Substitutions in a minibinder against a DUF4399 domain-containing protein

The target is a DUF4399 domain-containing protein with this sequence: MNSLFSRAAVAGLLMGASVFASAADALKSQEPPKEAKVFIVSPADGATVDKTFTVKFGIEGMGLKPAGDQTPHTGHHHLLVDVDKEPVADMPLPTSLMPEAGVALPKGPQVLHFGKAQTETSITLTPGKHTLQLILGDQYHVPFKPSVESKKITVEVK

The starting binder: GIIEQILAMLDSFDADDPEEYKIMLQRLRPLLQAMKEKGEFSKEDKKEILRRFKKYNTDKEFYEEVEKLLNQ

Folding the sequences together gives this model.
């Protein structure tokens, strides 16, 4: 039976294809499953919360895995705090969070990484209005294309 | 471009988490290879990558590994 020979030849071809395409393809954002969704389970949009409160994350149609895990169609949460369309002056945050550039989300006070596949966090914010939004990142902290992001909510911090 | 992706990756890095070192190396190798193949890897790019990495990471062994990759 010649299938074992064919399998060995296929492995060789995969090695050759890897060499030619691998570096260029590593530059692109990954495409998520069509049904992938993330959302903030709590607090609710418009809620009044204490200075320190819990944000609970939801995910559907996609797997949750730690950073660095190579499982296809998986990612981990990132929480955007008070992020608008304009970049923060001292933080290298993409203006539109465009995944087509293959650019990893920065780590900072306005962009929280949950690279251990956490489903919630406790945060402390100053009194007043704040916005919260989830965006899913791949194993390298790169947003998917199209993005897998929640609605932006506003909370009133006491 | 490719240099922007490398620099952003370095800014996404948690210097206190050993798993982040492995993730960085896994991503850095193909990005550097792409830059070298396109002729887009200058001495200035190397200096900026090392400067940015040193800012966020004090692990000497990992720094030497990154430096070795940059000099290949």
């Amino acid at each position: 039976m010649n299938s074992l020979f064919s399998r060995a030849a296929v492995a060789g071809l995969l090695m050759g294809a890897s060499v030619f395409a691998s570096a260029a393809d590593a530059l692109k954002s990954q495409e998520p499953p069509k049904e992938a969704k993330v959302f903030i389970v709590s607090p609710a949009d418009g809620a009044t919360v204490d200075k320190t409160f819990t944000v609970k994350f939801g995910i559907e149609g996609m797997g949750l895995k730690p950073a660095g895990d190579q499982t296809p169609h998986t990612g981990h949460h990132h929480l955007l705090v008070d992020v608008d369309k304009e970049p923060v002056a001292d933080m290298p945050l993409p203006t539109s969070l465009m995944p087509e550039a293959g650019v990893a989300l920065p780590k900072g006070p306005q962009v929280l990484h949950f690279g251990k596949a956490q489903t919630e966090t406790s945060i402390t914010l100053t009194p007043g209005k704040h916005t919260l939004q989830l965006i899913l990142g791949d194993q390298y902290h790169v947003p998917f294309k199209p993005s897998v992001e929640s609605k932006k909510i506003t909370v009133e911090v006491k | 471009g490719i240099i922007e992706q490398i620099l952003a990756m370095l800014d996404s890095f948690d210097a206190d988490d050993p798993e982040e070192y492995k993730i960085m190396l896994q991503r850095l190798r193909p990005l550097l290879q792409a830059m070298k193949e396109k002729g887009e890897f200058s001495k200035e790019d190397k200096k900026e990558i090392l400067r940015r990495f040193k800012k966020y990471n004090t692990d000497k062994e990992f720094y030497e590994e990154v430096e070795k990759l940059l000099n290949q």

None of these binders has been made or tested, and every structure and binding effect described here is computed.

Round 1 applies S12G/D14I to the starting binder, the first parent. Predicted direction for binding: downward. Binder S12, in helix 1, rests against target H141, and glycine keeps no steady contact. In the following loop, I14 still touches target K107 but cannot form the salt bridge that D14 makes. The binder shifts, its D16 takes over that bridge, and its D11 loses a backbone hydrogen bond to K107. Either substitution could be responsible, and both are dropped.

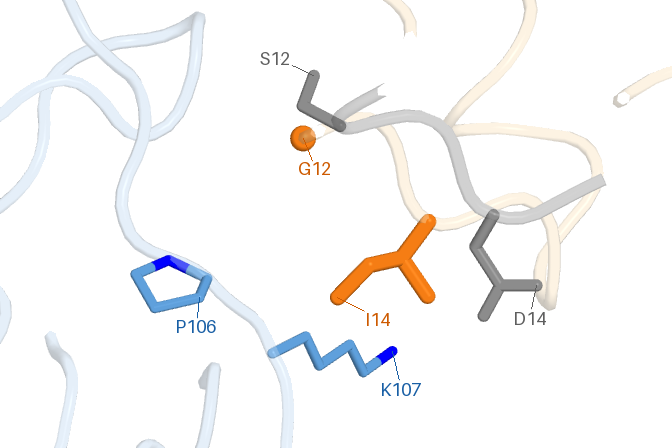
S12G/D14I near target P106 and K107, with the old binder laid onto the new pose, old side chains in gray, new ones in orange and target residues in blue. Each close-up shows one of several predicted models, with close polar atoms joined by dashes; the discussion ignores those that don't recur across predictions.

Round 2 tries S12M/Q33V. With this pair, the binder is predicted to grip the target far worse. The variant cannot be placed reliably, so there are no new contacts to read. Methionine may be too bulky where binder S12 meets target H141. Binder Q33 has no steady target contact, but valine is a poor helix former and could unsettle helix 2. The parent stays.

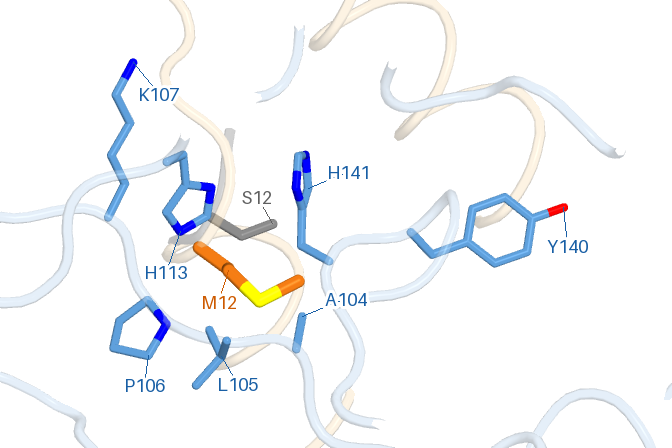
S12M, with the variant laid onto the parent's pose near target K107, H113, Y140 and H141.

Round 3 tries D11S, after which the binder is expected to lose affinity relative to the parent. This helix 1 position keeps its backbone hydrogen bond to target K107, which needs no particular side chain, and serine adds contact with target P106. The binder moves, however: its L31 reaches target A23, while its I2, Q5 and P30 lose contact with target L27, G102 and A26, respectively. Those more distant losses may outweigh the gains in this pose. The substitution is not kept.

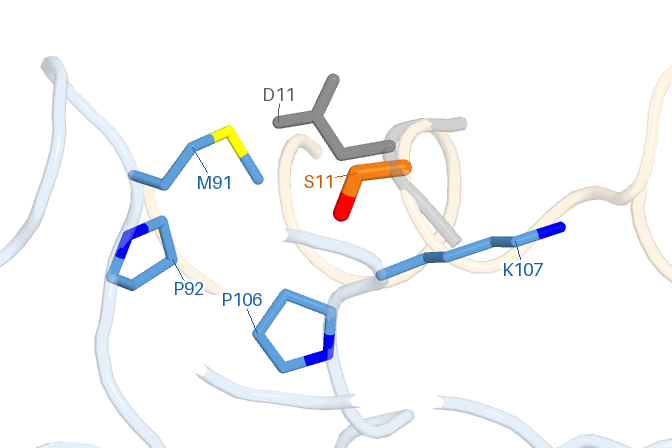
D11S beside target M91, P92, P106 and K107.

Round 4 tries Q5E, and the modelled binder holds the target less firmly. In helix 1, binder Q5 lies against target L27 and G102 and hydrogen-bonds to the backbone of target A101. Glutamate retains only the G102 contact. It is nearly the same shape, but its carboxylate cannot donate a hydrogen bond as the amide does, which probably matters beside backbone carbonyls. Q5 stays.

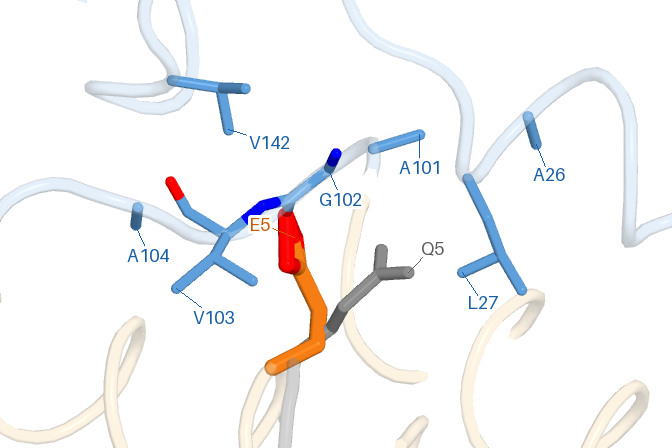
Q5E near target L27, A101 and G102.

Round 5 tries Q26E. The predicted interface is about as stable as before. Binder Q26, in helix 2, only grazes target G68, Q70 and Y140, and glutamate still brushes the last two. Binder D11 picks up contact with target P106. So peripheral a position appears to tolerate the added charge without profiting from it, and the parent is unchanged.

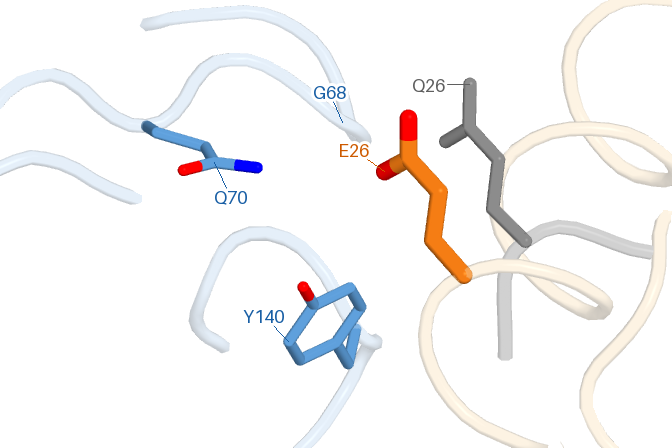
Q26E with target G68, Q70 and Y140.

Round 6 tries I23M/P30L, both in helix 2. The computed verdict is neutral for binding. Binder M23 keeps isoleucine's contacts with target G68 and Y140 but gives up A67. Binder L30 sits against target A26 and L27, where proline meets A23 and A26, and binder A8 gains target A104. The pair seems to trade one set of nonpolar contacts for a comparable set, and it is not adopted.

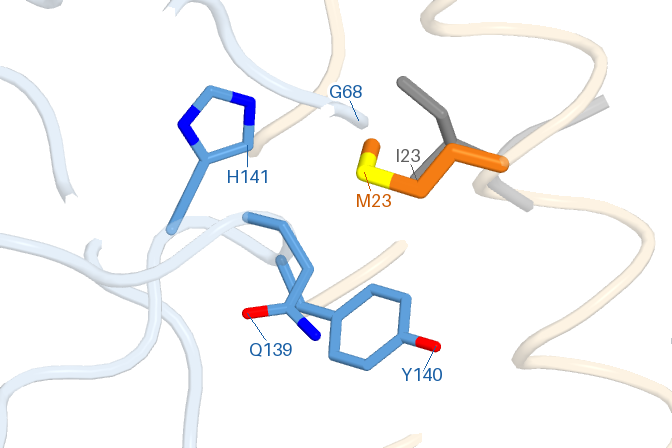
I23M near target G68, Y140 and H141, with the old binder laid onto the new pose.

Round 7 tries P30E, and predicted binding moves upward. Proline offers only a nonpolar ring to target A23 and A26. Glutamate hydrogen-bonds to target S18 and Y140 and lies against F20 and Y140. The binder settles into an adjusted position, bringing its F13 onto target Y140 and H141 and its E37 onto target A23, while its R27 loses a hydrogen bond to the target G102 backbone. Removing proline may help helix 2, but leucine also removes it in round 6 with no net gain, alongside I23M. A carboxylate able to reach the two target hydroxyls is the likelier explanation. The P30E variant becomes the parent.

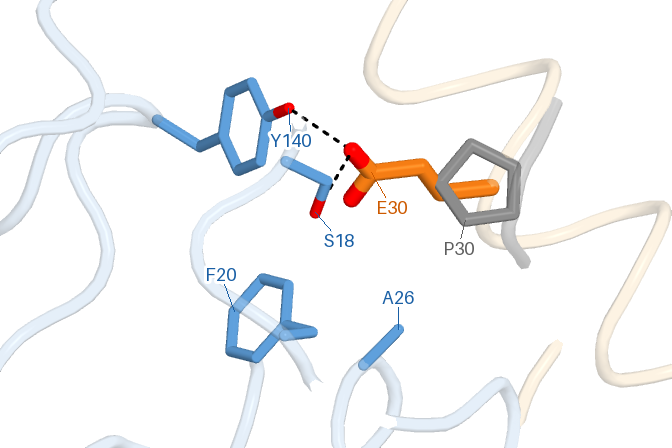
P30E with target S18, F20, A26 and Y140, the old binder laid onto the new pose.

Round 8 tries E20R. With it, the binder is expected to grip the target much worse. Binder E20, early in helix 2, hydrogen-bonds to target H141, whereas the arginine variant has no dependable bound structure. Arginine is longer and reverses the charge, so it may both break that bond and be repelled by nearby target K116. E20 is retained.

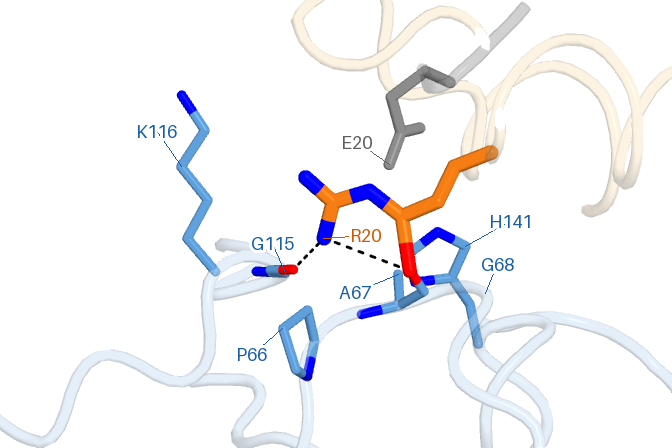
E20R near target A67, G68, K116 and H141.

Round 9 tries E4K/S42T, and predicted affinity is level with the parent's. Binder E4, in helix 1, sits close to the like charge of target E100, and lysine turns that into a salt bridge. Binder loop position 42 has no steady target contact with either side chain. The bridge brings no evident benefit, perhaps because water competes well for exposed charges. Neither substitution is carried forward.

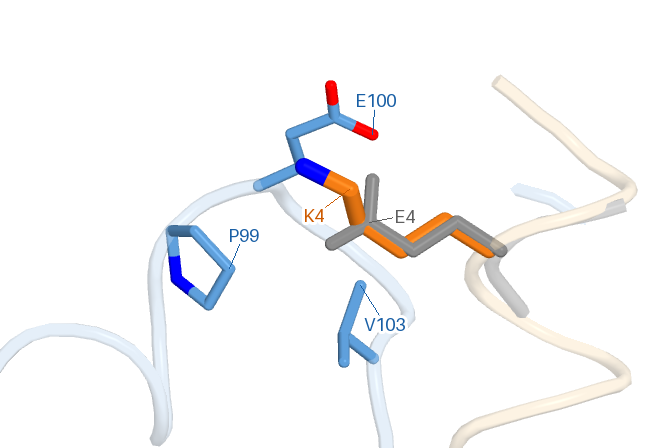
E4K beside target P99, E100 and V103.

Round 10 tries R27Y, and the modelled binder holds the target far less firmly. From helix 2, binder R27 hydrogen-bonds to the backbone of target A26 and lies along target Y140. Tyrosine bonds to the target A23 backbone instead and touches A23, A26, L27 and Y140. The binder is displaced: its L7 and D11 reach target L93 and its L31 reaches target L27, but its Q5 loses a hydrogen bond to the L27 backbone and its A34 leaves target A23 and L27. The ring finds new neighbours, apparently at the cost of the arrangement that arginine supports. R27 stays.

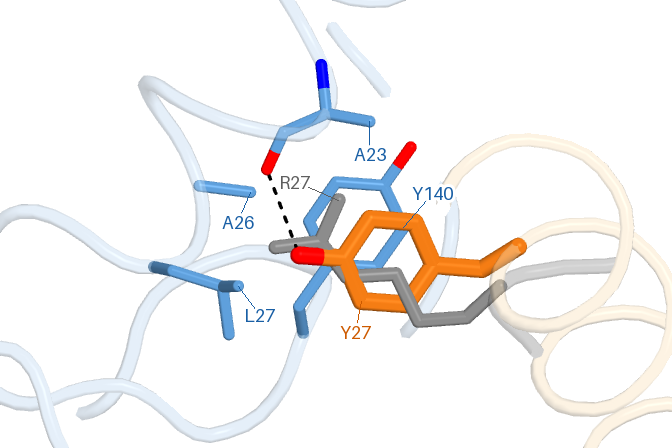
R27Y among target A23, A26, L27 and Y140, with the old binder laid onto the new pose.

Round 11 tries F13T/Q33Y. The predicted interface is much less stable. Binder F13, in the loop after helix 1, rests on target Y140 and H141, and the small threonine holds neither. Binder position 33 remains without a steady partner. As the binder moves, its Q5, A8 and E20 find other contacts, but its A34 and E37 come off the target helix around A23. Losing the aromatic ring is the more plausible cause, though this pair cannot establish it. Both are discarded.

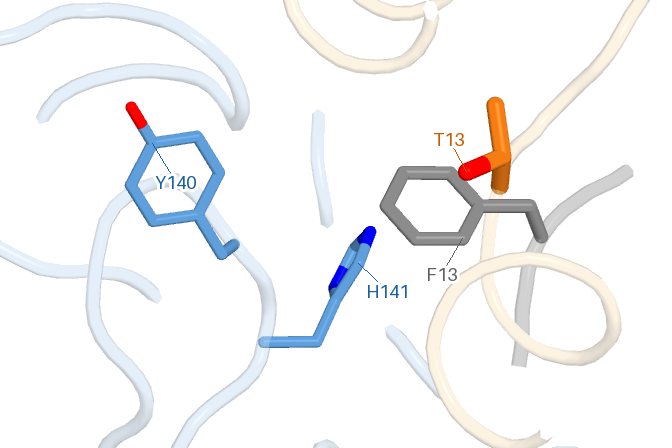
F13T beside target Y140 and H141.

Round 12 tries R27I/E61R, which is computed to destabilize binding. Binder I27 still touches target Y140, but its side chain cannot hydrogen-bond to the target A26 backbone. In helix 4, binder E61 only skims target M1, and arginine has no steady contact. The binder adopts a different pose. The result agrees with round 10 in suggesting that Y140 contact alone cannot replace R27, although E61R may contribute. The parent stands.

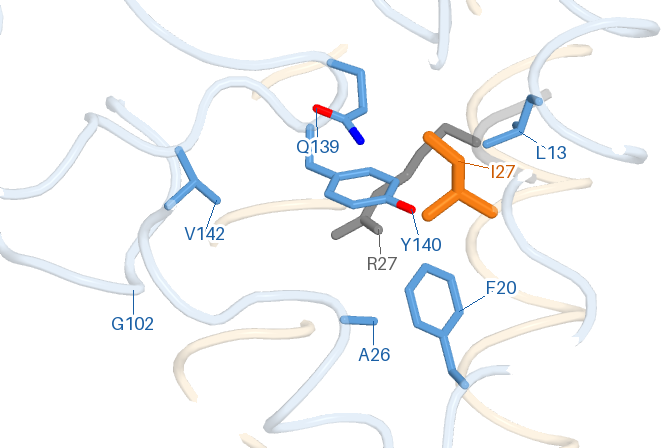
R27I near target F20, A26, G102 and Y140.

Round 13 tries D11S/F41Y. Predicted direction for binding: upward. Binder S11 keeps the backbone hydrogen bond to target K107, and binder loop position 41 has no steady target contact before or after. Elsewhere, the backbone of binder S12 gains a hydrogen bond to target H141 and binder Y56 reaches target P92, while binder E37 leaves target A23. D11S alone is unfavorable in round 3, so the difference could come from F41Y, from the P30E background, or from the combination. The local contacts do not decide it. Both substitutions join P30E in the new parent.

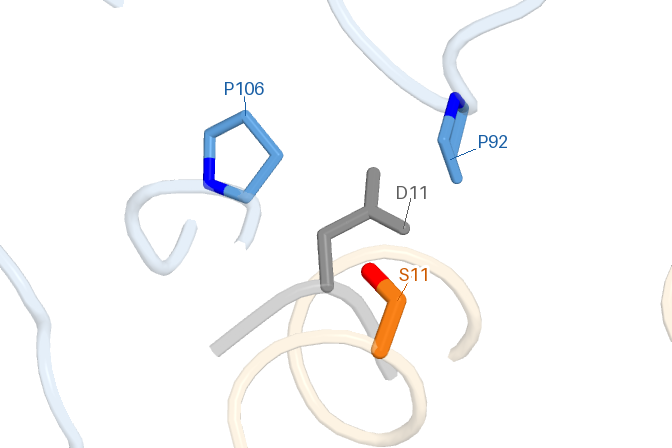
D11S near target P92 and P106, with the old binder laid onto the new pose.

Round 14 tries Y63I, and the binder is predicted to grip the target about as well as the parent does. Neither side chain at this helix 4 position steadily meets the target, which probably explains why exchanging an aromatic ring for a branched aliphatic group matters so little. The substitution is left out.

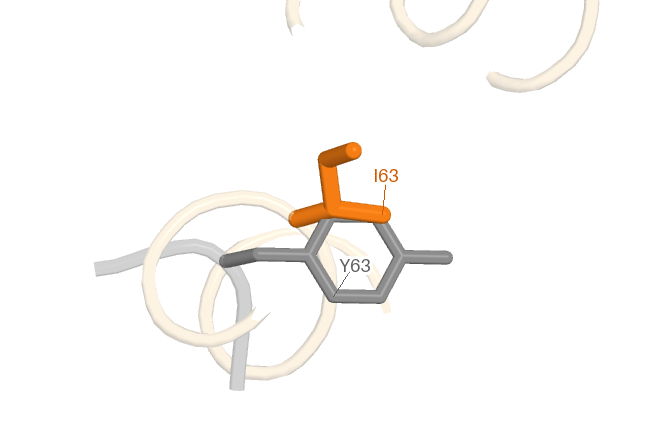
Y63I, with no target residue close enough to be drawn.

Round 15 tries Q5P, after which a large loss in affinity is expected. In this parent, binder Q5 hydrogen-bonds to the backbones of target L27 and G102. Proline only touches target V103 and may also distort helix 1. The binder slides, and although its E20 and M24 gain contacts at target H141, its S11 and S12 lose backbone bonds to target K107 and H113, and its F13 leaves target Y140. Like glutamate in round 4, proline lacks the donor that seems to anchor this helix. Q5 remains.

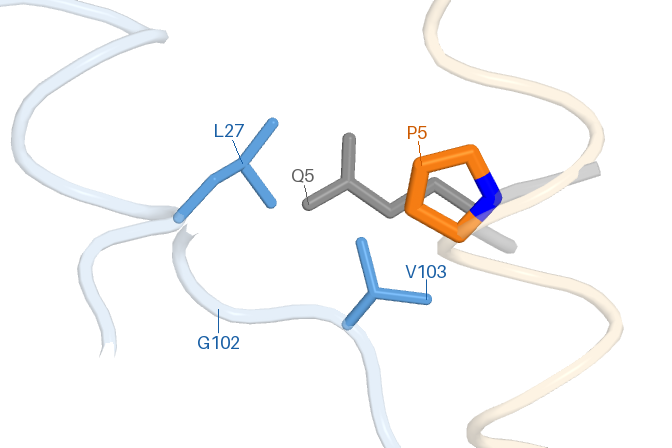
Q5P beside target L27, G102 and V103.

Round 16 tries F13M, and the modelled binder holds the target much less firmly. Methionine leaves the site that binder F13 occupies on target Y140 and H141, and only brushes target K107. In the altered pose, binder M9 reaches Y140, but binder I23 loses it, and binder S12 loses its backbone bonds to target H113 and H141. Binder E4 also approaches the like charge of target E100. This single substitution supports the reading of round 11: the site seems to need a flat ring, and a flexible hydrophobic chain is not enough. F13 is kept.

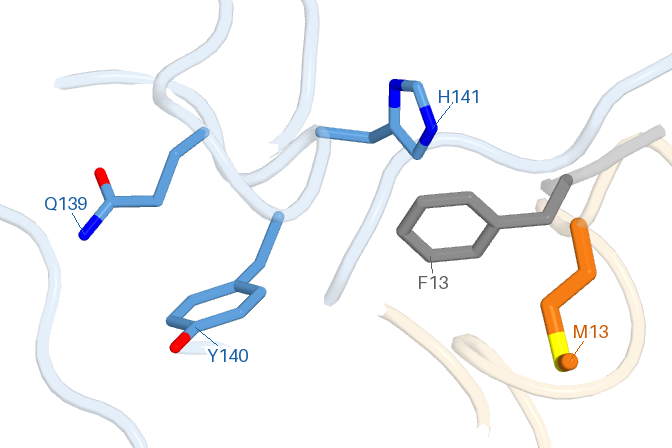
F13M near target Q139, Y140 and H141.

Round 17 tries K22R/L31K, both in helix 2. The predicted interface is far less stable, and no trustworthy placement emerges. In the parent, binder K22 lies against target V10, and binder L31 lightly touches target A26 and L27. Lysine at 31 may put a charge in nonpolar surroundings or weaken the binder's fold, while the broader arginine may fit poorly at 22. The two effects cannot be separated, and the parent is retained.

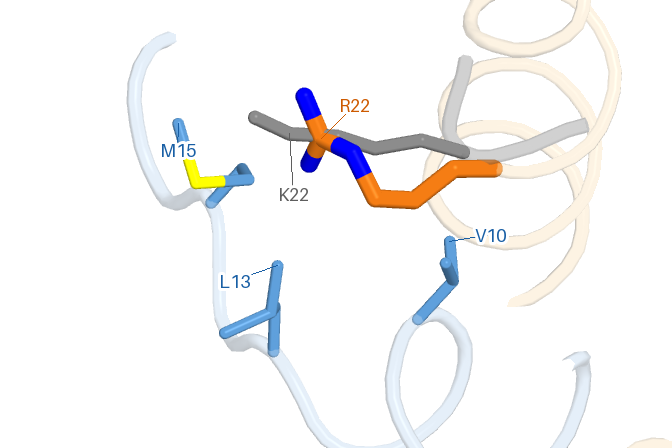
K22R near target V10, L13 and M15, with the variant laid onto the parent's pose.

Round 18 tries Q33A. The computed verdict is neutral for binding. Neither residue has a steady target contact, and alanine suits helix 2. The glutamine thus seems dispensable, which points toward the partner substitutions in rounds 2 and 11, though valine and tyrosine are never tried alone here. The parent is unchanged.

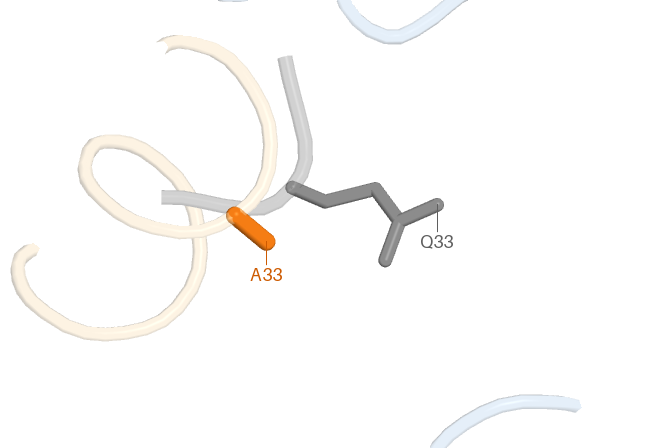
Q33A, with no target residue near enough to be shown.

The best design is the round 13 variant, D11S/P30E/F41Y relative to the start. It is predicted to bind far better than the starting binder, with a confidently modelled interface.

Its sequence is: GIIEQILAMLSSFDADDPEEYKIMLQRLRELLQAMKEKGEYSKEDKKEILRRFKKYNTDKEFYEEVEKLLNQ

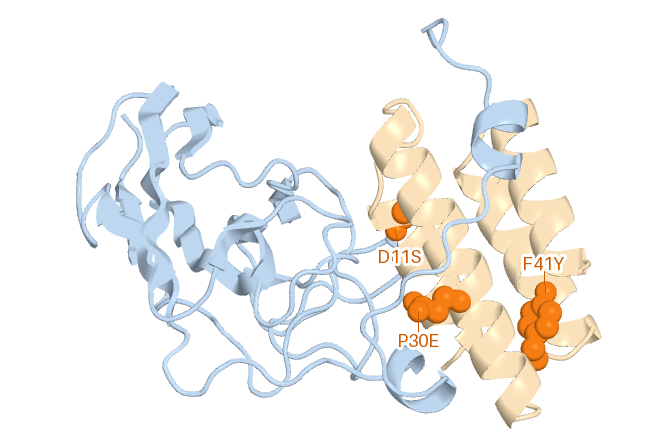
The whole final complex, with the target in pale blue, the binder in pale orange and the side chains of S11, E30 and Y41 as orange spheres.

Against this target, the predictions favor a binder that gathers around target Y140 and H141 and supplies polar partners to the surrounding backbone. Binder position 13 favors an aromatic ring against those two residues, helped by a nonpolar side chain at 23. Position 5 favors an amide that can bond to the target L27 and G102 backbones. Position 27 favors arginine, which bonds to the target A26 backbone while lying along Y140. Position 30 favors glutamate, which in the final model bonds to target S18 and rests against F20 and A26. Small residues at binder 11 and 12 are compatible with the backbone bonds to target K107, H113 and H141.

The final model also pairs binder D16, D59 and E61 with target R7, pairs binder D17 with target K116, and sets binder A34 and M35 against target L27, though no round isolates these contacts. The predictions argue against glutamate or proline at binder 5, methionine at 13, arginine at 20 and tyrosine at 27. Replacing S12, placing threonine at 13 or isoleucine at 27, and charging L31 are suspect only from paired substitutions. The neutral changes at 4, 26, 33 and 63 suggest little to gain there, and even a new salt bridge or added contact seems to count for less than preserving the central arrangement.